An exposed patch of aromatic and aliphatic side chains, ringed by charged and polar groups, poses a double problem: a binder has to cover the nonpolar surface without leaving the nearby polar atoms short of partners. Here the patch belongs to DNA polymerase III subunit chi from Ichthyocystis, and the binder is a 125-residue nanobody. All structures and changes in binding come from computational prediction, and none is measured at the bench.

Target sequence: MIYPEVLFCFNAPKRIFSACQIICEHYQKMPDRRTLVFCPSKSLANDLDNLLWRFQKMSFVPHSVYGSPVSDYTNVLIIHHRIDVFEGGTLVISIMDQLLENWERATKIVEIVSIDNNKEKSLARQRFCTYRKLCKNFNSIDLSKTDMT

Starting nanobody: QVQLVESGGGSVQAGGSLRLSCAASGTTFRILAVGWFRQAPGKEREGVAALAAYEGRTYYADSVKGRFTVSLDNAKNTVYLQMNSLKPEDTALYYCAAYIVGSGGRPPPLSKVYWGQGTQVTVSA

The predicted pose of the binder on its target:
């Protein structure tokens, strides 16, 4: 088993909201497993961090921004200054516009691609093709056709 | 082994105040963050307030901003929710939750989330 399971989520109206839902659902199922969340900017990472604190669901998910004093203790790490999967056996959630370095170290990758960014859409197609070619377990979901539940 | 027990609920008329307490007890532990949640009959549970104790930041639902205040007394391992200007819409079962890390462990364990059993707040018109 060389390559991760991949779920490619495209046409997200609001990527950080989709990320929060996936984080909370995964934590409920696998509370002992680490989740790495890769963000393309500090601004977006901070927005996700704040949204997780205020997310109005039944879950209270331990999370932090990578580099904080509590990074070793939280189930979710939000990362904006690295592009490498530095911890294996993890769920990786990516809202990046590029393929992560060492992405094959993850157990599962969830890609979240914006509905309104044609430039990112072209780059995302390249990642889509890479995953489809290499990964045995590859699935995609069109988020524009679902409620953001 | 950590247990969270809420207290301070009760009935109050609209415009009144209540202070909820959530006492954490058990073996040696460290509280990283705390949260208050509430659930009214027939509704989903919602987050009300949170305190990231390790950085001293607080977060509030829009519906309670300016009226509710969350705090932590580290010496007593007790979380408080001061609720002012209460409205009938605030009627709910209130729960505390906390990210808690036990002492020791090699490697350090991930934090666990503990939940209290809840305390009822009823606000009459």

Residues are numbered sequentially along each chain, not by an antibody scheme. In the starting model, target W53 is surrounded by binder A33, A50, A52, Y59 and Y99, and target F60 by binder F37, A97, Y99, V113 and W115. Binder L32, V101, P108, L110 and S111 gather around target Y73, while binder Y54 rests against target V70. Each mutant is made from the template, meaning the best design so far, and compared with it. Substitutions always refer to the binder.

The L110P mutant is built from the starting template and is predicted to bind neither more strongly nor more weakly. In CDR3, leucine lies against target R34, Y73 and N75, whereas proline keeps no consistent contact. Elsewhere, binder A50 and Y99 lose touch with target W53, binder Y59 moves its hydrogen bond from W53 to target N50, binder A33 reaches target F60, and Y99 bonds to the target Y73 backbone. These gains may offset the losses. The template stays.

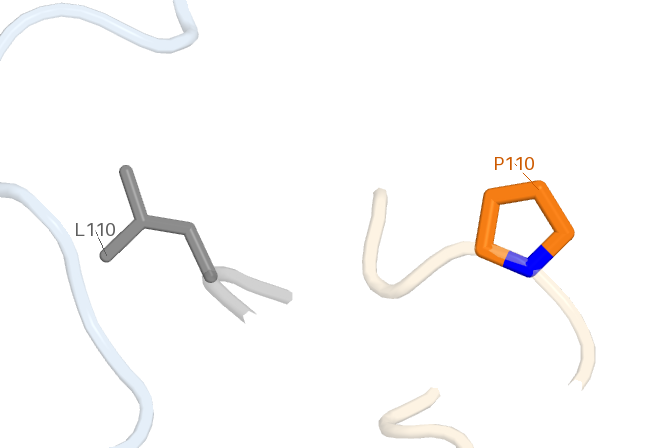
Close-up of L110P with the old binder laid onto the new pose: the old side chain is gray and the new one orange, while target residues, blue in close-ups, are too distant to be drawn here. The close-ups each come from a single predicted structure, whose polar contacts are dashed; the description keeps to bonds found in a majority of the models.

For Y54I, the computed effect on binding is neutral. This CDR2 tyrosine touches target V70, and isoleucine touches both V70 and P69. A branched hydrocarbon is a reasonable partner for those nonpolar residues, but the wider contact brings no evident advantage, and tyrosine is retained.

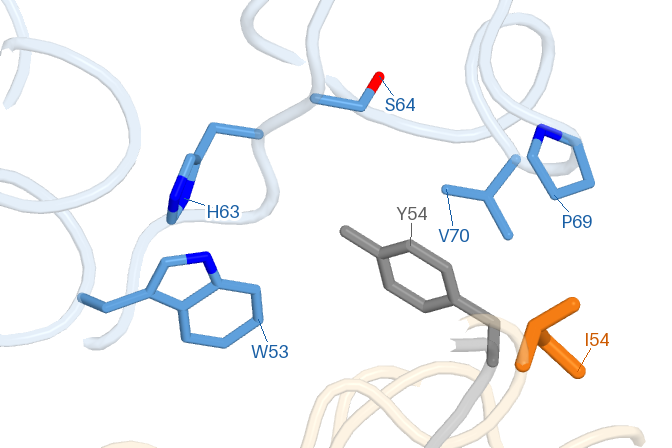
Y54I, with target W53, H63, S64, P69 and V70.

Within CDR1, G35R does not appreciably alter the predicted affinity. Glycine only grazes target F60. Arginine extends along target R54 and F60 and hydrogen bonds to the backbone of target Q56 and S59. The pose shifts, bringing binder A33, F37 and E46 against target F60, M58 and K57, respectively, while binder A50, Y59 and Y99 each give up an interaction with target W53. The long side chain seems to trade one set of contacts for another, and it is not adopted.

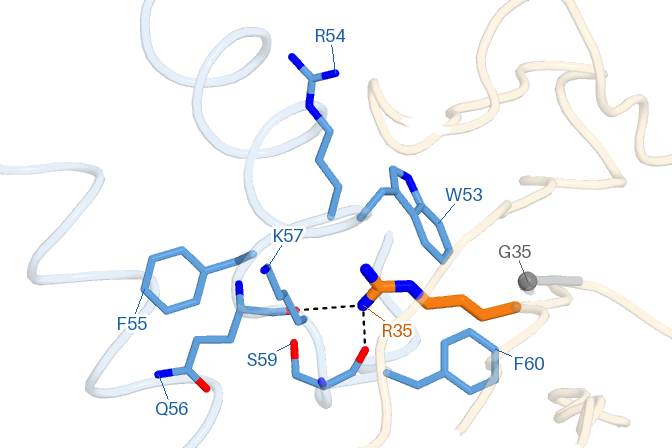
G35R, with target W53, R54, F55, Q56, K57, S59 and F60.

Y54G leaves the modelled hold on the target about as it was. Removing the side chain ends the contact with target V70, and binder Y99 loses its hydrogen bond to target H63. In the framework, binder F37 gains target M58, E46 meets target K57, and G47 forms a backbone hydrogen bond with K57. The ring appears dispensable in this template, although the framework contacts may be compensating. Glycine is not carried forward.

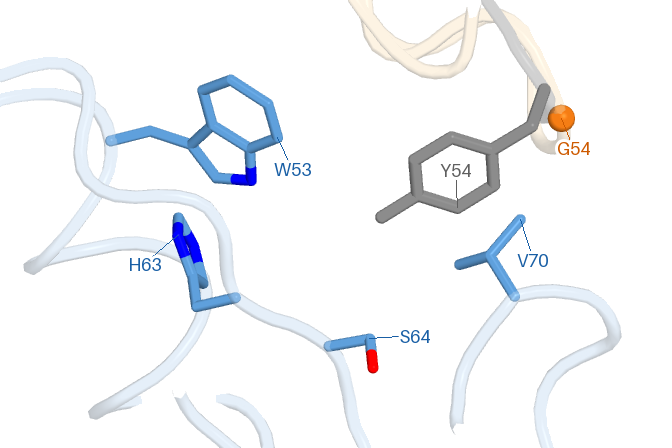
Y54G, with target W53, H63, S64 and V70.

Built from the same template, the Y99E mutant is expected to bind about equally well. The CDR3 tyrosine spans target W53, F60, V61 and P62, with hydrogen bonds to the V61 backbone and to H63. Glutamate keeps only the contact with P62. Binder A50 also leaves W53, and binder Y59 switches its hydrogen bond from W53 to target N50. The contacts do not explain why so much can go at no apparent cost. The template is unchanged.

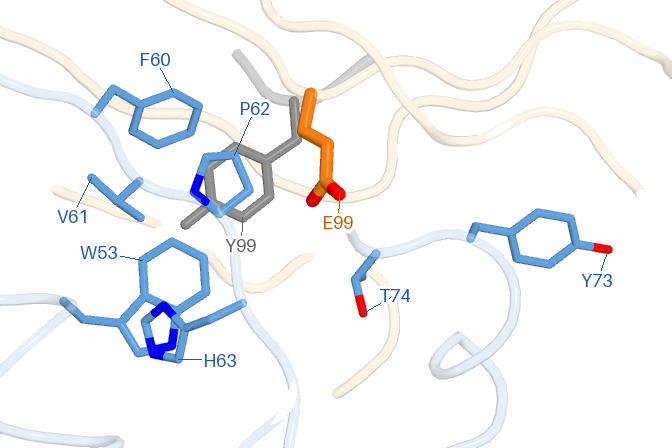
Y99E, with target W53, F60, V61, P62, H63, Y73 and T74.

Y54S is evaluated next, and the prediction is neutral. Serine merely brushes target V70, where tyrosine made a full contact, and the hydrogen bond from binder Y99 to target H63 disappears. As with glycine, shrinking this side chain seems to cost the starting design little. Tyrosine remains.

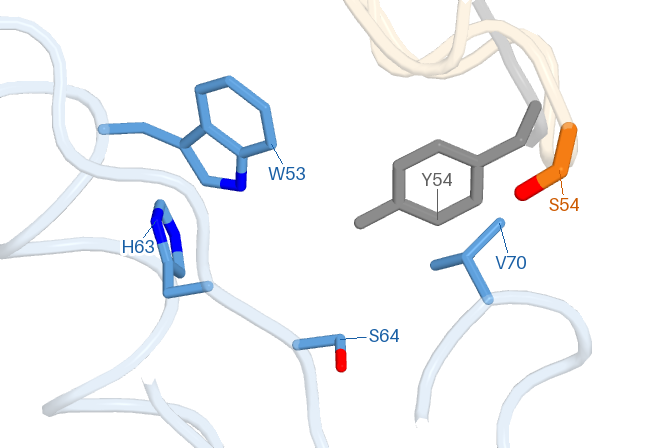
Y54S, with target W53, H63, S64 and V70.

The S111A substitution in CDR3 increases the predicted affinity. Serine engages the backbone of target Y73 through both its own backbone and its hydroxyl. Alanine preserves the backbone pairing and gives up the hydroxyl bond, and binder Y99 again loses its bond to target H63. A hydroxyl must shed water to enter an interface, and its bond may not repay that cost here, so a methyl could better suit the surroundings of target P62 and Y73. This mutant becomes the template.

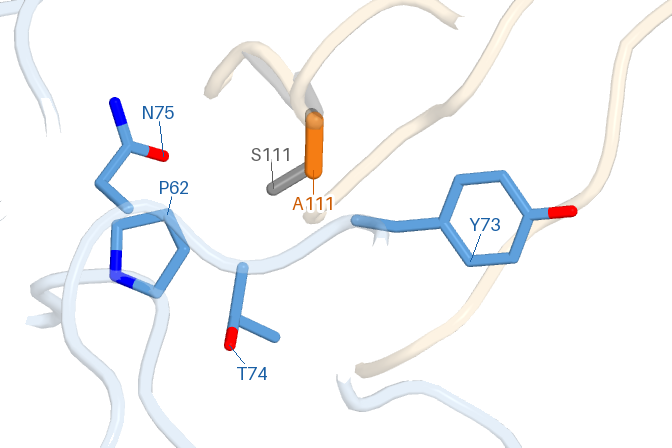
S111A, with target P62, Y73, T74 and N75.

L110G loosens the predicted hold relative to the new template. Glycine retains none of the leucine's contacts with target R34, Y73 and N75. Binder L32 also leaves target V70, and target W53 loses binder A50 and the hydrogen bond from binder Y59. New contacts from Y59 to target N50 and R54, and a bond from binder Y99 to the Y73 backbone, evidently fall short. Proline lost the same leucine contacts without penalty, so glycine's flexibility may be the difference, though the templates also differ. Leucine stays.

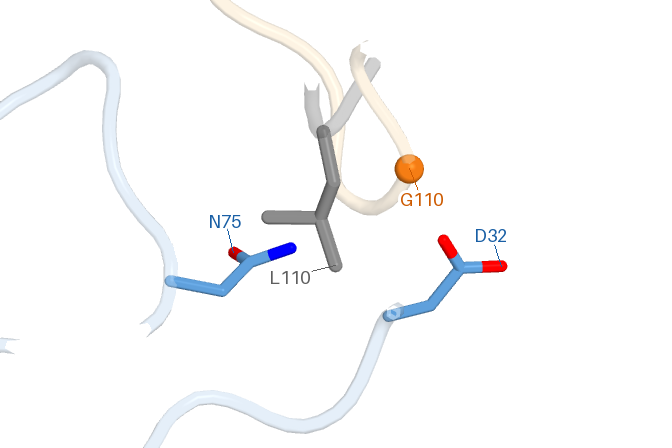
L110G, with the old binder laid onto the new pose and target D32 and N75 drawn.

The A52Y mutant, built from the S111A template, is predicted to be the weaker binder. Alanine in CDR2 fits against target W53, but the much larger tyrosine only skims W53 and H63. Hydrogen bonds from binder R57 to target N50 and from binder Y59 to W53 vanish. Binder Y54 gains target P69, binder Y99 regains H63, and binder E55 moves away from the like charge of target D49, yet these do not make up the difference. The ring probably has too little room beside W53, and alanine is kept.

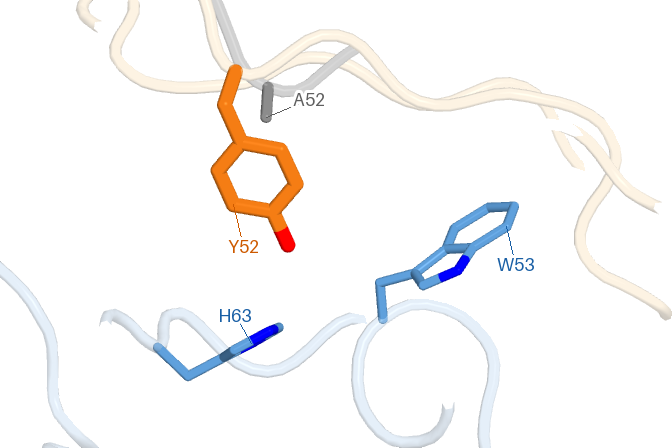
A52Y, with target W53 and H63.

For A97L, the computed effect on binding is unfavorable. Both alanine and leucine touch target F60 from the base of CDR3, and no other contact changes. The contacts therefore offer no explanation, although leucine may crowd a space that a methyl already fills. The template stays.

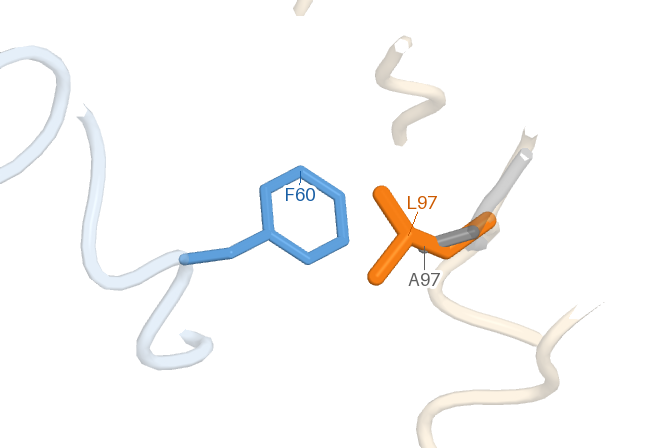
A97L, with target F60.

Y54L decreases the predicted affinity. Leucine keeps the tyrosine's contact with target V70 and adds P69, just as isoleucine did with a neutral result. That earlier mutant came from the starting design, so either side-chain shape or the S111A background could be responsible. Leucine is not adopted.

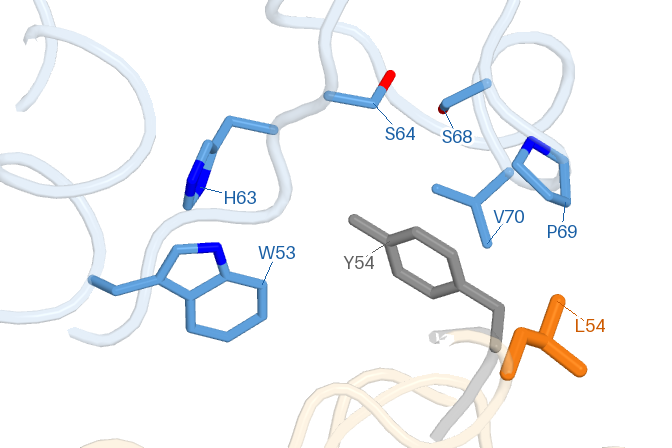
Y54L, with target W53, H63, S64, S68, P69 and V70.

With Y54M, the modelled hold on the target is looser than the template's. Methionine touches target V70 as tyrosine does, leaving no change in contacts to account for the decline. Since even glycine and serine were tolerated earlier, loss of the ring alone is an unconvincing cause. Tyrosine is retained.

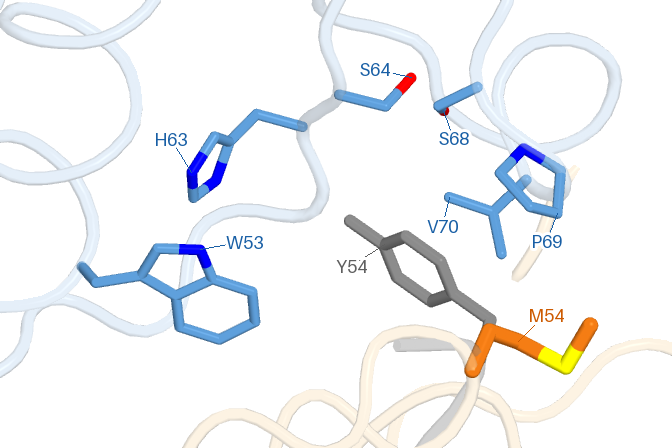
Y54M, with target W53, H63, S64, S68, P69 and V70.

The Y99Q mutant is built from the S111A template and is predicted to be the stronger binder. Tyrosine lies across target W53, F60, V61 and P62 and bonds to the V61 backbone. Glutamine covers less, touching F60 and P62, and hydrogen bonds to the F60 backbone. Its amide can donate to a backbone carbonyl, which the similarly sized glutamate cannot do when charged. That may explain why glutamate brought no gain, although it was tried before S111A. The template is now S111A+Y99Q.

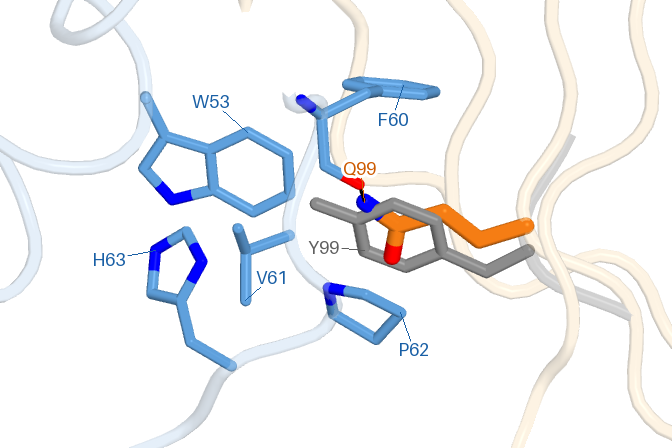
Y99Q, with target W53, F60, V61, P62 and H63.

V101I is evaluated on this template, and the prediction is neutral. Either CDR3 side chain rests against target Y73. Binder P109 takes over from P108 at that ring, and binder Q99 adds a bond to the target V61 backbone, while binder R57 and L110 lose target N50 and N75, respectively. The extra carbon seems only to redistribute contacts, so valine stays.

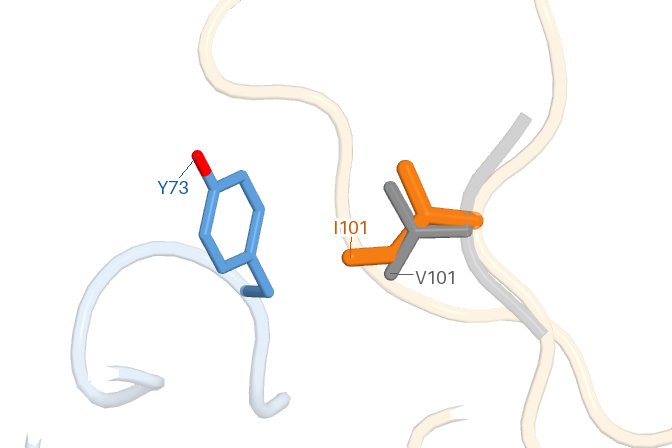
V101I, with target Y73.

T28S leaves the predicted affinity essentially unaltered. Neither threonine nor serine at this CDR1 position makes a lasting contact with the target, which fits the outcome. Binder Q99 gains a hydrogen bond to the target V61 backbone, again without evident benefit. The substitution is not kept.

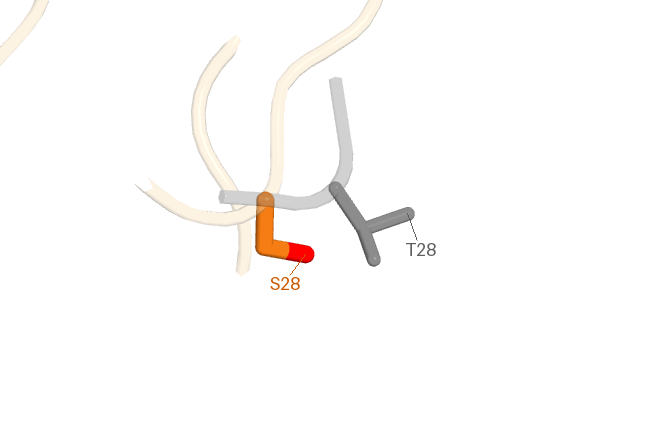
T28S, with no target residue near enough to be drawn.

Y59W leaves the computed hold much as it was. The CDR2 tyrosine both touches and hydrogen bonds to target W53. Tryptophan stays against W53, extends to target R54, and bonds to target N50 instead. Each offers an aromatic face and a polar group, which may make the exchange an even one. The template is unchanged.

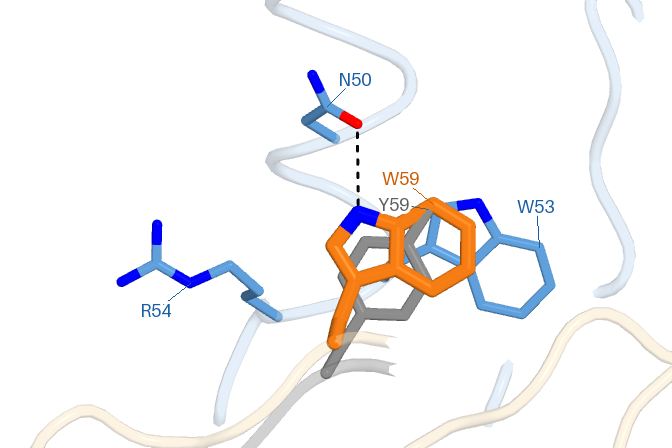
Y59W, with target N50, W53 and R54.

The A50G mutant is expected to bind neither better nor worse than the template. The alanine methyl in CDR2 sits against target W53, while glycine has only glancing contact with W53 and target M58. Other binder residues still surround the indole, which may explain the tolerance. Alanine remains.

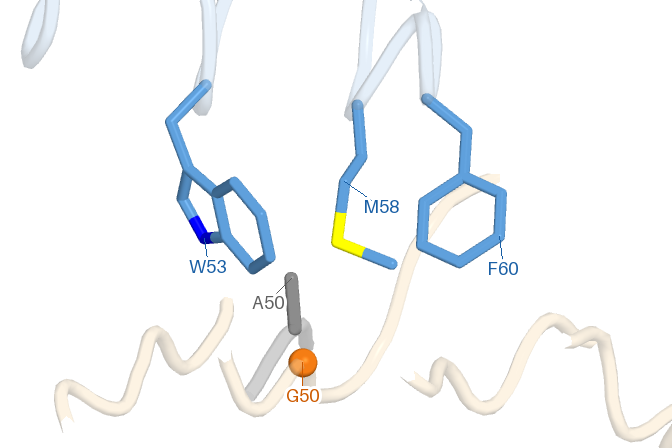
A50G, with target W53, M58 and F60.

The best design overall is S111A+Y99Q, which has a confidently modelled interface and is predicted to bind more strongly than the starting nanobody.

Final sequence: QVQLVESGGGSVQAGGSLRLSCAASGTTFRILAVGWFRQAPGKEREGVAALAAYEGRTYYADSVKGRFTVSLDNAKNTVYLQMNSLKPEDTALYYCAAQIVGSGGRPPPLAKVYWGQGTQVTVSA

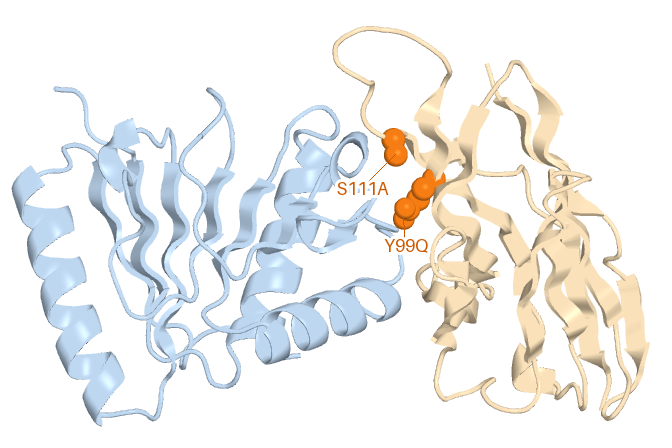
The whole final complex, with the target pale blue, the binder pale orange, and the side chains changed by S111A+Y99Q as orange spheres.

The predictions favor a binder that fits closely around target W53, F60, P62 and Y73 and hydrogen bonds to the nearby backbone. Against W53, they support small side chains at binder positions 33, 50 and 52, with an aromatic at 59, where tyrosine and tryptophan fare alike. Target F60 is covered by binder F37, A97, Q99 and V113, and the neutral amide at 99 is preferred to tyrosine. At binder position 111, alanine is favored over serine: in the final model it touches target P62 and keeps the backbone pairing with Y73. Nonpolar binder residues V101, P108 and L110 cover the Y73 ring, while binder L32 and Y54 meet target V70.

The changes to avoid, by these predictions, are tyrosine at binder position 52, leucine at 97, glycine at 110, and leucine or methionine at 54. Added bulk and added contacts are poor guides on this surface, since both predicted gains come from smaller side chains that still hydrogen bond to the target's main chain, one through its amide and the other through its own backbone.